Interviewer: What does the starting design look like on its target, a DUF4911 domain-containing protein from Flavobacterium?

The target sequence: MNFYQLTILHKDSLHISTIQRFAHTYGAVYSAPTNNKDGITFEFEFPTYNQMKDFIAALDTLNPRLFSK

The starting design, an 86-residue minibinder: SRAEAEQIIEQAIEAIEERRERAEGDEDDQSAADAALAVLRKLRRGISREEARQRVREAEREERKEPNPIRTALILVLEMLLDALS

Folding the sequences together gives this model.
């Protein structure tokens, strides 16, 4: 229902735990991220729309600059 | 590595400068962007793990008082910076 997918570059793999902790502070649940050709993909499910919205707003401040080349 | 930390700082500064430009007319967002940029520009001059930790603690205190997505973004950047320096 409140699903958000984030893909980061392989070079940013050292930040996986930090990104997961960050999403968790907004209540997200998640499984292990998927490593694929394009990068590392997280799938976050949030308990409420507002929590997801707040998480996305913080990420939108930084995307695409911080997570891309 | 220190090179990774420098890249994180530069990319974050560029992102937040762009966000500030789009925040014209939003005094709260402009203020949050200015505060975040001041922290990052200081760190760019001399990256310090201890200063980054101090800035996280300070930003978390302010976030508890009045949340702002730009300050939240700064916190994430500082945590990623600490990852790169570890």
């Amino acid at each position: 229902m409140n699903f958000y997918q984030l893909t980061i570059l392989h070079k940013d793999s050292l930040h996986i735990s930090t990104i997961q902790r960050f999403a968790h502070t907004y209540g997200a649940v998640y499984s292990a991220p998927t490593n694929n050709k394009d990068g590392i993909t997280f799938e976050f499910e949030f308990p409420t729309y507002n929590q997801m919205k707040d998480f996305i707003a913080a990420l939108d401040t930084l995307n695409p600059r911080l997570f891309s080349k | 590595s220190r090179a990774e930390a420098e890249q994180i700082i530069e990319q974050a500064i560029e992102a937040i400068e762009e966000r500030r430009e789009r925040a014209e007319g939003d005094e709260d967002d402009q203020s949050a962007a200015d505060a975040a940029l001041a922290v990052l520009r200081k760190l760019r001059r001399g990256i310090s793990r201890e200063e980054a930790r101090q800035r996280v603690r300070e930003a978390e205190r302010e976030e508890r008082k009045e949340p702002n997505p730009i300050r939240t973004a700064l916190i994430l950047v500082l945590e990623m910076l600490l990852d790169a320096l570890s």

Designer: Binder helix 4 lies across a largely hydrophobic patch formed by target Phe22, Ala58, Leu62 and Phe67, with binder Asp83 hydrogen-bonding to target His15 and Thr18. Helix 1 runs alongside, its Glu18 forming a salt bridge with target Arg65. All structures here, and all gains, losses and ties, are computed rather than measured.

Interviewer: Binder Asn68, in a loop, has no lasting target contact. Would I regret ordering Asn68 to Glu?

Designer: Probably; predicted binding gets far worse. Glu68 also stays off the target, but binder Asp83 loses its hydrogen bond to target His15. The effect may be indirect, through the loop's shape.

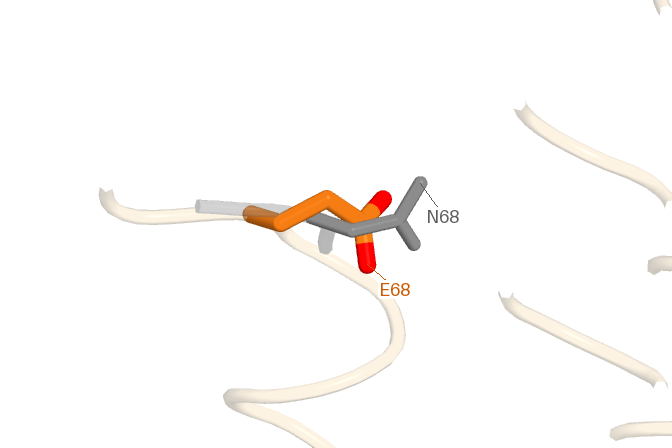
Binder Asn68 to Glu, with no target residue near enough to draw; close-ups show old side chains gray, new ones orange and target residues blue. Throughout, dashed lines are the polar contacts of just the one model drawn; some don't hold up in repeat predictions, and the text doesn't count them.

Interviewer: On binder helix 4, Ile70 grazes target Thr61, Thr72 rests against target Phe22 and Ala58, and Glu79 skims target Thr18 and Arg21. Do Ile70 to His, Thr72 to Trp and Glu79 to His together compromise binding?

Designer: Yes, severely, in the prediction. No reliable bound arrangement emerges. Tryptophan may crowd the patch, but the three effects can't be separated.

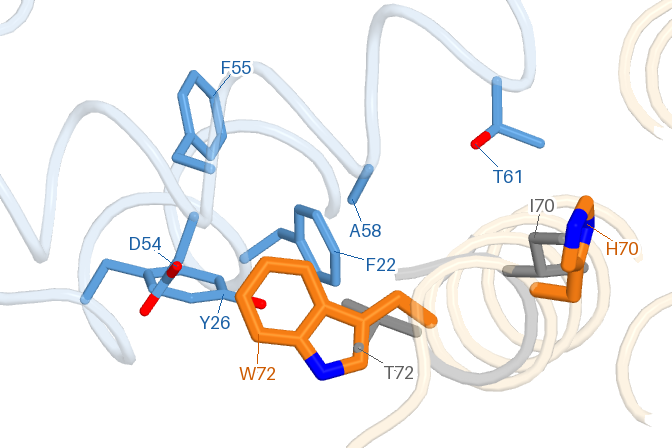
Thr72 to Trp and Ile70 to His, overlaid on the earlier pose, with target Phe22, Tyr26, Ala58 and Thr61.

Interviewer: Binder Glu14 brushes target Arg65, Pro69 meets target Ala57, and Leu76 nestles among target Phe22, Leu62 and Phe67. Would Glu14 to Asp, Pro69 to Val and Leu76 to Trp destabilise the complex?

Designer: Yes, it's expected to be much less stable. The mutant can't be placed with confidence. Tryptophan may be too bulky for leucine's space, though the other swaps could contribute.

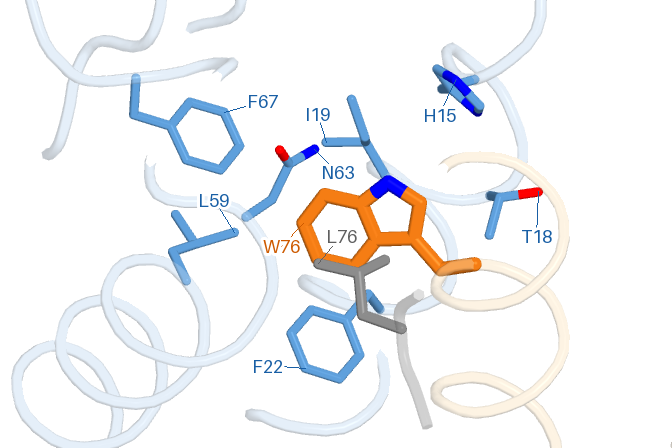
Leu76 to Trp among target His15, Ile19, Phe22, Leu59 and Phe67.

Interviewer: Ala73, on binder helix 4, sits against target Thr61 and Leu62. Which way, if any, does Ala73 to Val move binding?

Designer: Sharply downward, as modelled. Valine keeps both contacts and adds target Ala58, but its larger side chain probably fits poorly where the helices come close.

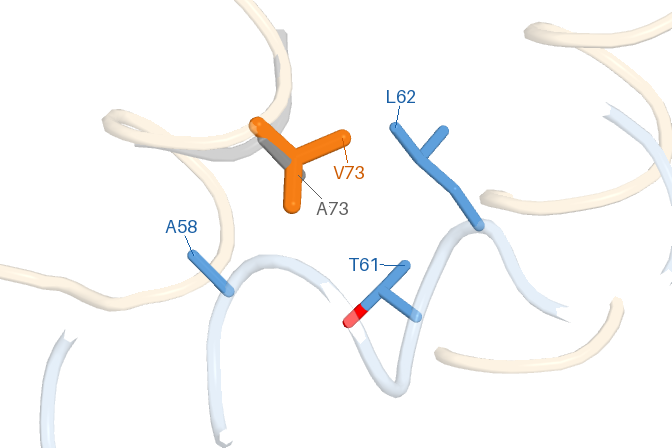
Ala73 to Val beside target Ala58, Thr61 and Leu62.

Interviewer: Val56 and Glu63, on binder helix 3, have no regular target contact. Would I regret Val56 to Ala with Glu63 to Ala?

Designer: No, predicted binding improves, and both swaps carry forward. Neither alanine engages the target, although binder Glu14 now leans on target Arg65. Alanine favors helices, so the pair may help the fold settle.

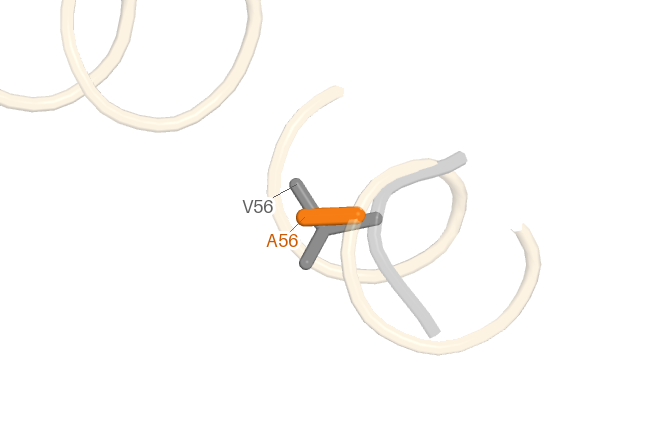
Val56 to Ala, with no target residue near enough to draw.

Interviewer: That Glu14, on helix 1, also forms a salt bridge with target Arg65. Does Glu14 to Leu compromise binding relative to the best design so far?

Designer: No, it's a predicted improvement, and it stays. Leucine gives up the salt bridge but still lies against Arg65, plausibly suiting the arginine's hydrocarbon stem. Binder Gln11 gains a hydrogen bond to that arginine.

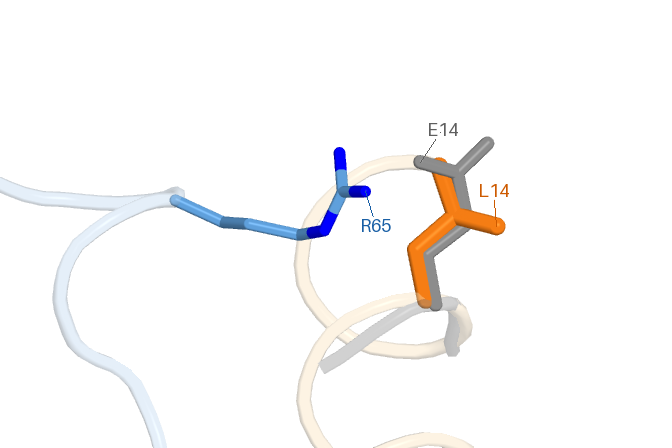
Glu14 to Leu beside target Arg65.

Interviewer: Ala52, on binder helix 3, has no steady target partner. Would Ala52 to Val destabilise the complex?

Designer: No, computed stability is about the same, and the swap isn't kept. Valine stays clear of the target too, which may explain the tolerance.

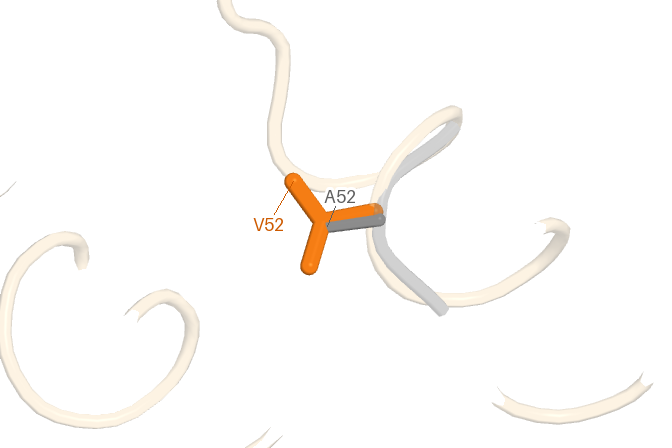
Ala52 to Val, with no target residue in drawing range.

Interviewer: Gly46 lies in a binder loop, off the interface. Where does Gly46 to Ile take binding?

Designer: Far downward, by prediction. Isoleucine doesn't engage the target, yet binder Gln11 loses its hydrogen bond to target Arg65, and binder Ile70 its packing against target Thr61. The loop may need glycine's backbone freedom.

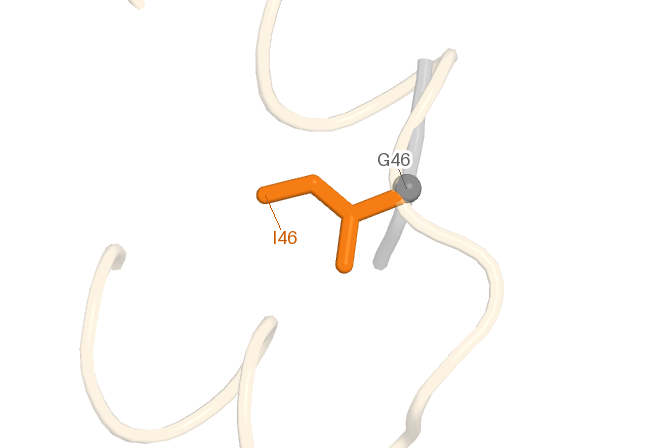
Gly46 to Ile, with no target residue close enough to show.

Interviewer: Binder Ala73 and Leu76 face the hydrophobic patch, and Glu79 skims target Thr18. Would I regret Ala73 to Leu, Leu76 to Met and Glu79 to Asp?

Designer: Probably; modelled binding is much worse. Asp79 gains a salt bridge with target Arg21, but binder Ala15 and Pro69 lose their packing. Leu73 might wedge the helices apart, though it isn't tried alone.

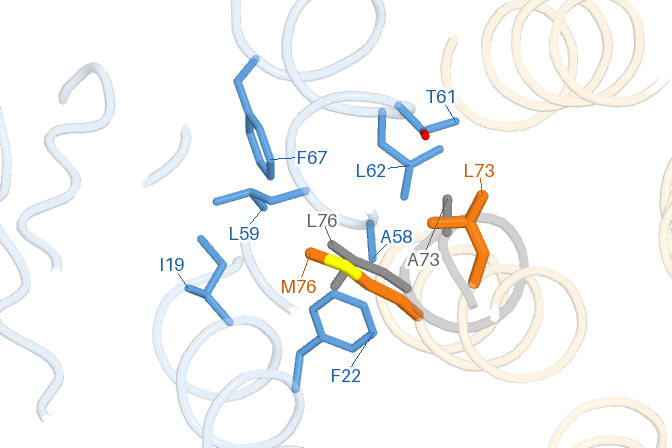
Leu76 to Met and Ala73 to Leu near target Phe22, Ala58, Thr61, Leu62 and Phe67.

Interviewer: Binder Arg19 rests on target Thr61, while Asn68 has no steady partner. Does Arg19 to Tyr with Asn68 to Glu compromise binding?

Designer: Yes, heavily, as predicted. Tyr19 keeps the Thr61 contact, and Glu68 just reaches target Tyr26. The loop swap does badly alone, so tyrosine may not be responsible.

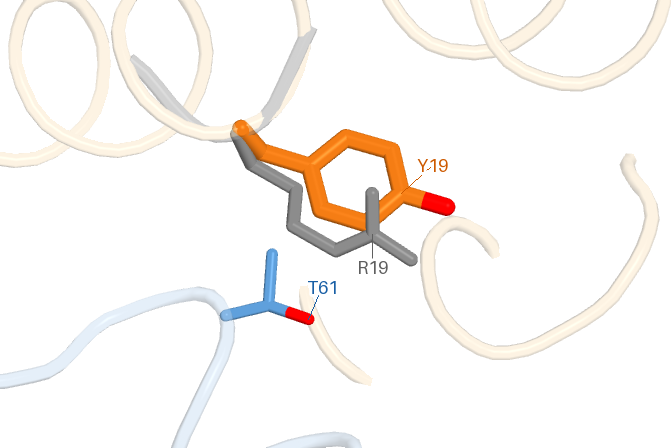
Arg19 to Tyr beside target Thr61.

Interviewer: Binder Pro69 meets target Ala57, Leu76 sits in the patch, and Asp83 hydrogen-bonds to target His15 and Thr18. Would Pro69 to Val, Leu76 to Met and Asp83 to Gln destabilise the complex?

Designer: Yes, expected stability drops greatly. Valine and methionine keep the old contacts, but Gln83 loses the hydrogen bonds and rests on target Leu14. That loss may matter, though no swap is isolated.

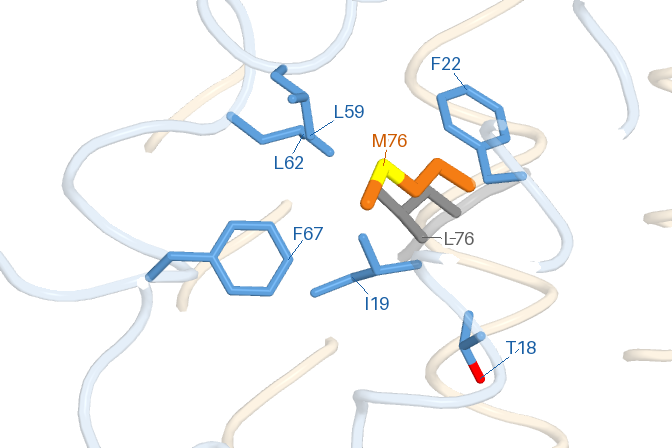
Leu76 to Met among target Phe22, Leu59, Leu62 and Phe67.

Interviewer: Binder Leu14 lies along target Arg65. Which way does Leu14 to Trp move binding?

Designer: Downward, as computed. Tryptophan still meets Arg65, but binder Gln11 loses its hydrogen bond there, perhaps disturbed by the large ring.

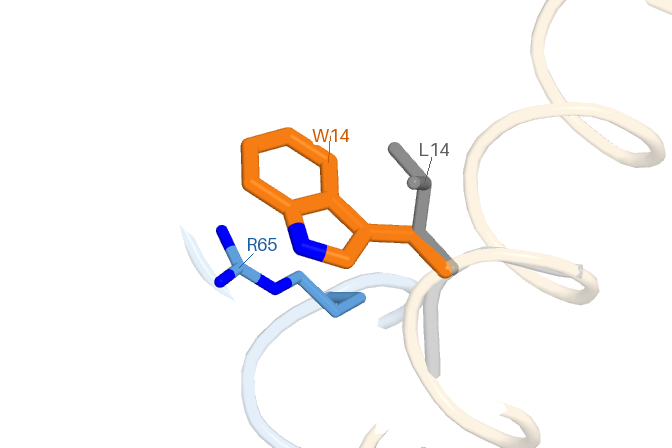
Leu14 to Trp beside target Arg65.

Interviewer: Binder Leu76 touches target Phe22, Leu62 and Phe67. Would I regret Leu76 to Tyr alone?

Designer: Probably; predicted binding is far weaker. Tyrosine trades Phe67 for target Ala58 and Leu59, and binder Asp83 lets go of target His15. The bigger, more polar side chain likely unseats helix 4.

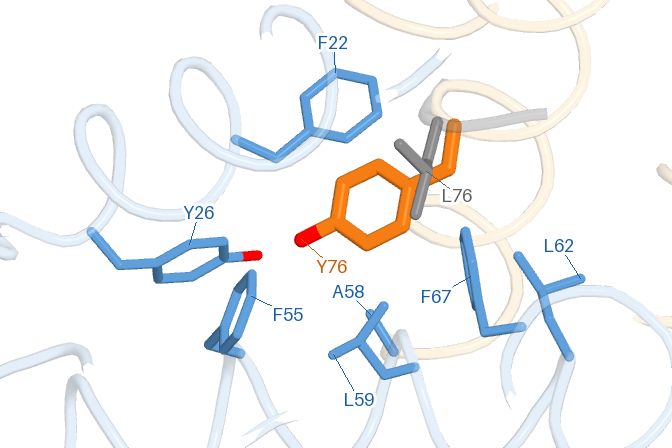
Leu76 to Tyr among target Phe22, Ala58, Leu59, Leu62 and Phe67.

Interviewer: Next door, binder Val77 contacts target Leu62. Does Val77 to Trp compromise binding?

Designer: Yes, the predicted loss is large, with no dependable placement on the target. There's probably no room for tryptophan.

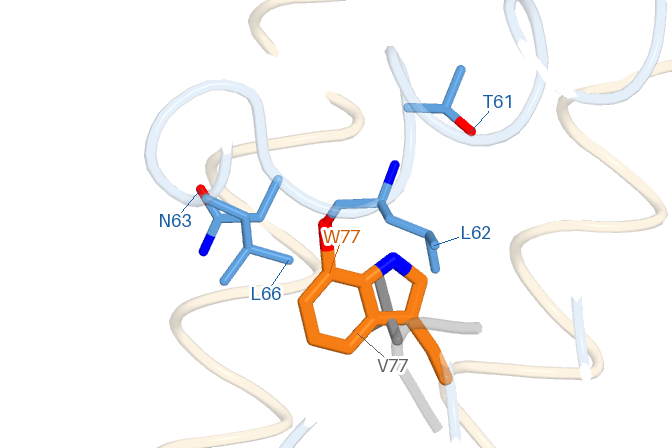
Val77 to Trp near target Thr61, Leu62, Asn63 and Leu66.

Interviewer: Back at binder Asp83, partner of target His15 and Thr18, would Asp83 to Glu destabilise the complex?

Designer: Yes, modelled stability falls. Glutamate keeps the hydrogen bonds and adds contact with target Leu14, so the contacts don't explain it. Its longer chain may be costlier to hold still.

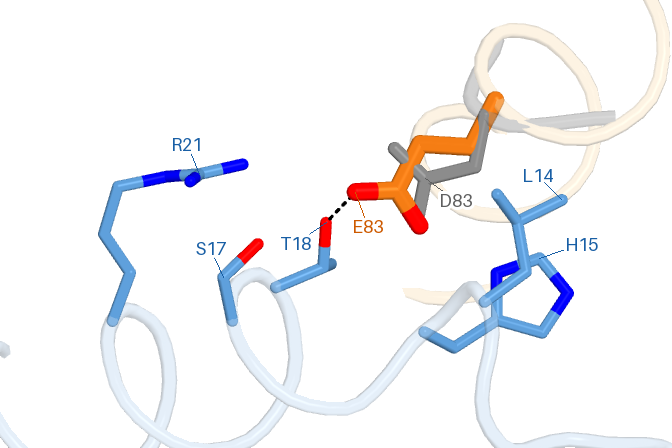
Asp83 to Glu beside target Leu14, His15 and Thr18.

Interviewer: On binder helix 1, Glu4 grazes target Leu14, and the binder's own Leu14 meets target Arg65. Where do Glu4 to Phe and Leu14 to Tyr take binding?

Designer: Steeply downward, by prediction. Both rings settle against those partners, but binder Gln11 loses its hydrogen bond, and binder Met80 its contact with target Leu66. An aromatic at 14 may again fit poorly, though Phe4 could contribute.

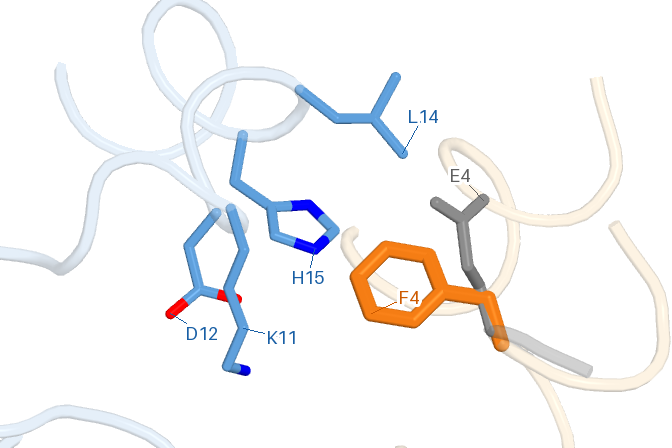
Glu4 to Phe near target Lys11, Asp12, Leu14 and His15.

Interviewer: Binder Gln7 has no lasting target contact, Gln11 hydrogen-bonds to target Arg65, and Thr72 touches target Phe22, Tyr26 and Ala58. Would I regret Gln7 to Glu, Gln11 to Glu and Thr72 to Gly?

Designer: No, predicted binding improves, and all three are kept. Glu7 stays clear, Glu11 forms a salt bridge with Arg65, and Gly72 only brushes threonine's former partners. The charge pair or reduced crowding could help; neither is isolated.

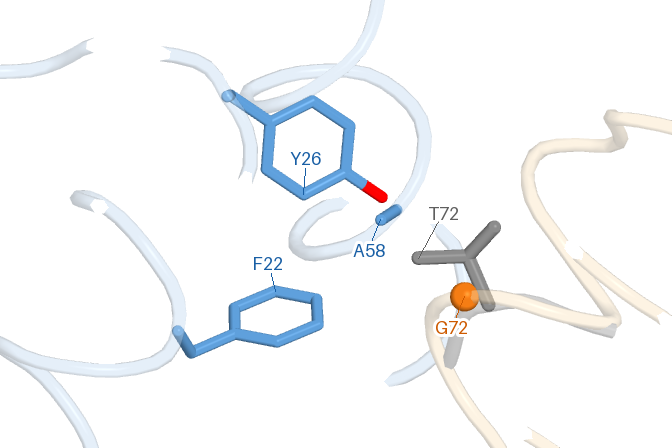
Thr72 to Gly facing target Phe22, Tyr26 and Ala58.

Interviewer: Binder Arg22, on helix 1, just reaches target Asp60, and Leu76 still occupies the patch. Does Arg22 to Leu with Leu76 to Trp compromise binding relative to the best design so far?

Designer: Yes, computed binding is much poorer, and no convincing complex emerges. Tryptophan is my suspect, since every mutant with an aromatic at 76 fares badly, but Leu22 isn't ruled out.

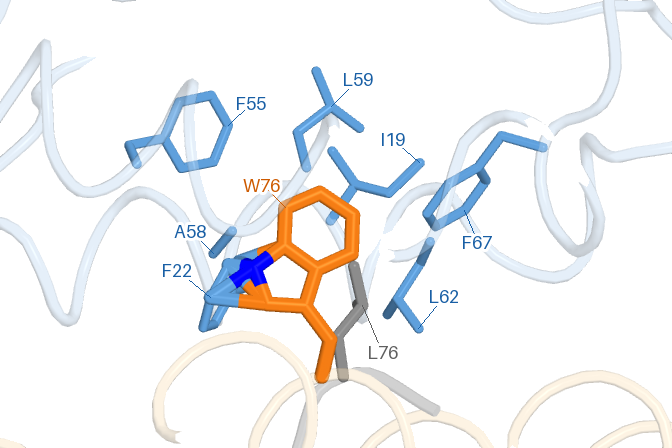
Leu76 to Trp among target Phe22, Phe55, Leu59, Leu62 and Phe67.

Interviewer: Which design comes out best overall?

Designer: The one carrying Gln7 to Glu, Gln11 to Glu, Glu14 to Leu, Val56 to Ala, Glu63 to Ala and Thr72 to Gly. It's predicted to bind far better than the start, with a confidently modelled interface.

Its sequence: SRAEAEEIIEEAILAIEERRERAEGDEDDQSAADAALAVLRKLRRGISREEARQRAREAEREARKEPNPIRGALILVLEMLLDALS

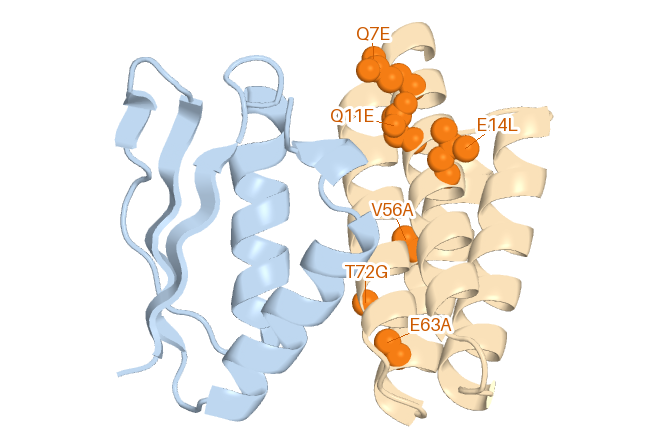
The final complex, target pale blue and binder pale orange, with side chains that differ from the start as orange spheres.

Interviewer: So what does this target want from a binder?

Designer: The predictions favor modest aliphatic side chains on helix 4: Ala73 and Val77 against target Leu62, Leu76 among target Phe22, Leu62 and Phe67, and Met80 alongside. They prefer a short acid, Asp83, for target His15 and Thr18. Around target Arg65, they favor Glu11 and Glu18 for its charge, with Leu14 lying against it.

They disfavor extra bulk at binder positions 73 and 77, aromatics at 14 and 76, and lengthening Asp83. They also favor keeping the binder's loop residues Gly46 and Asn68, though neither holds the target directly.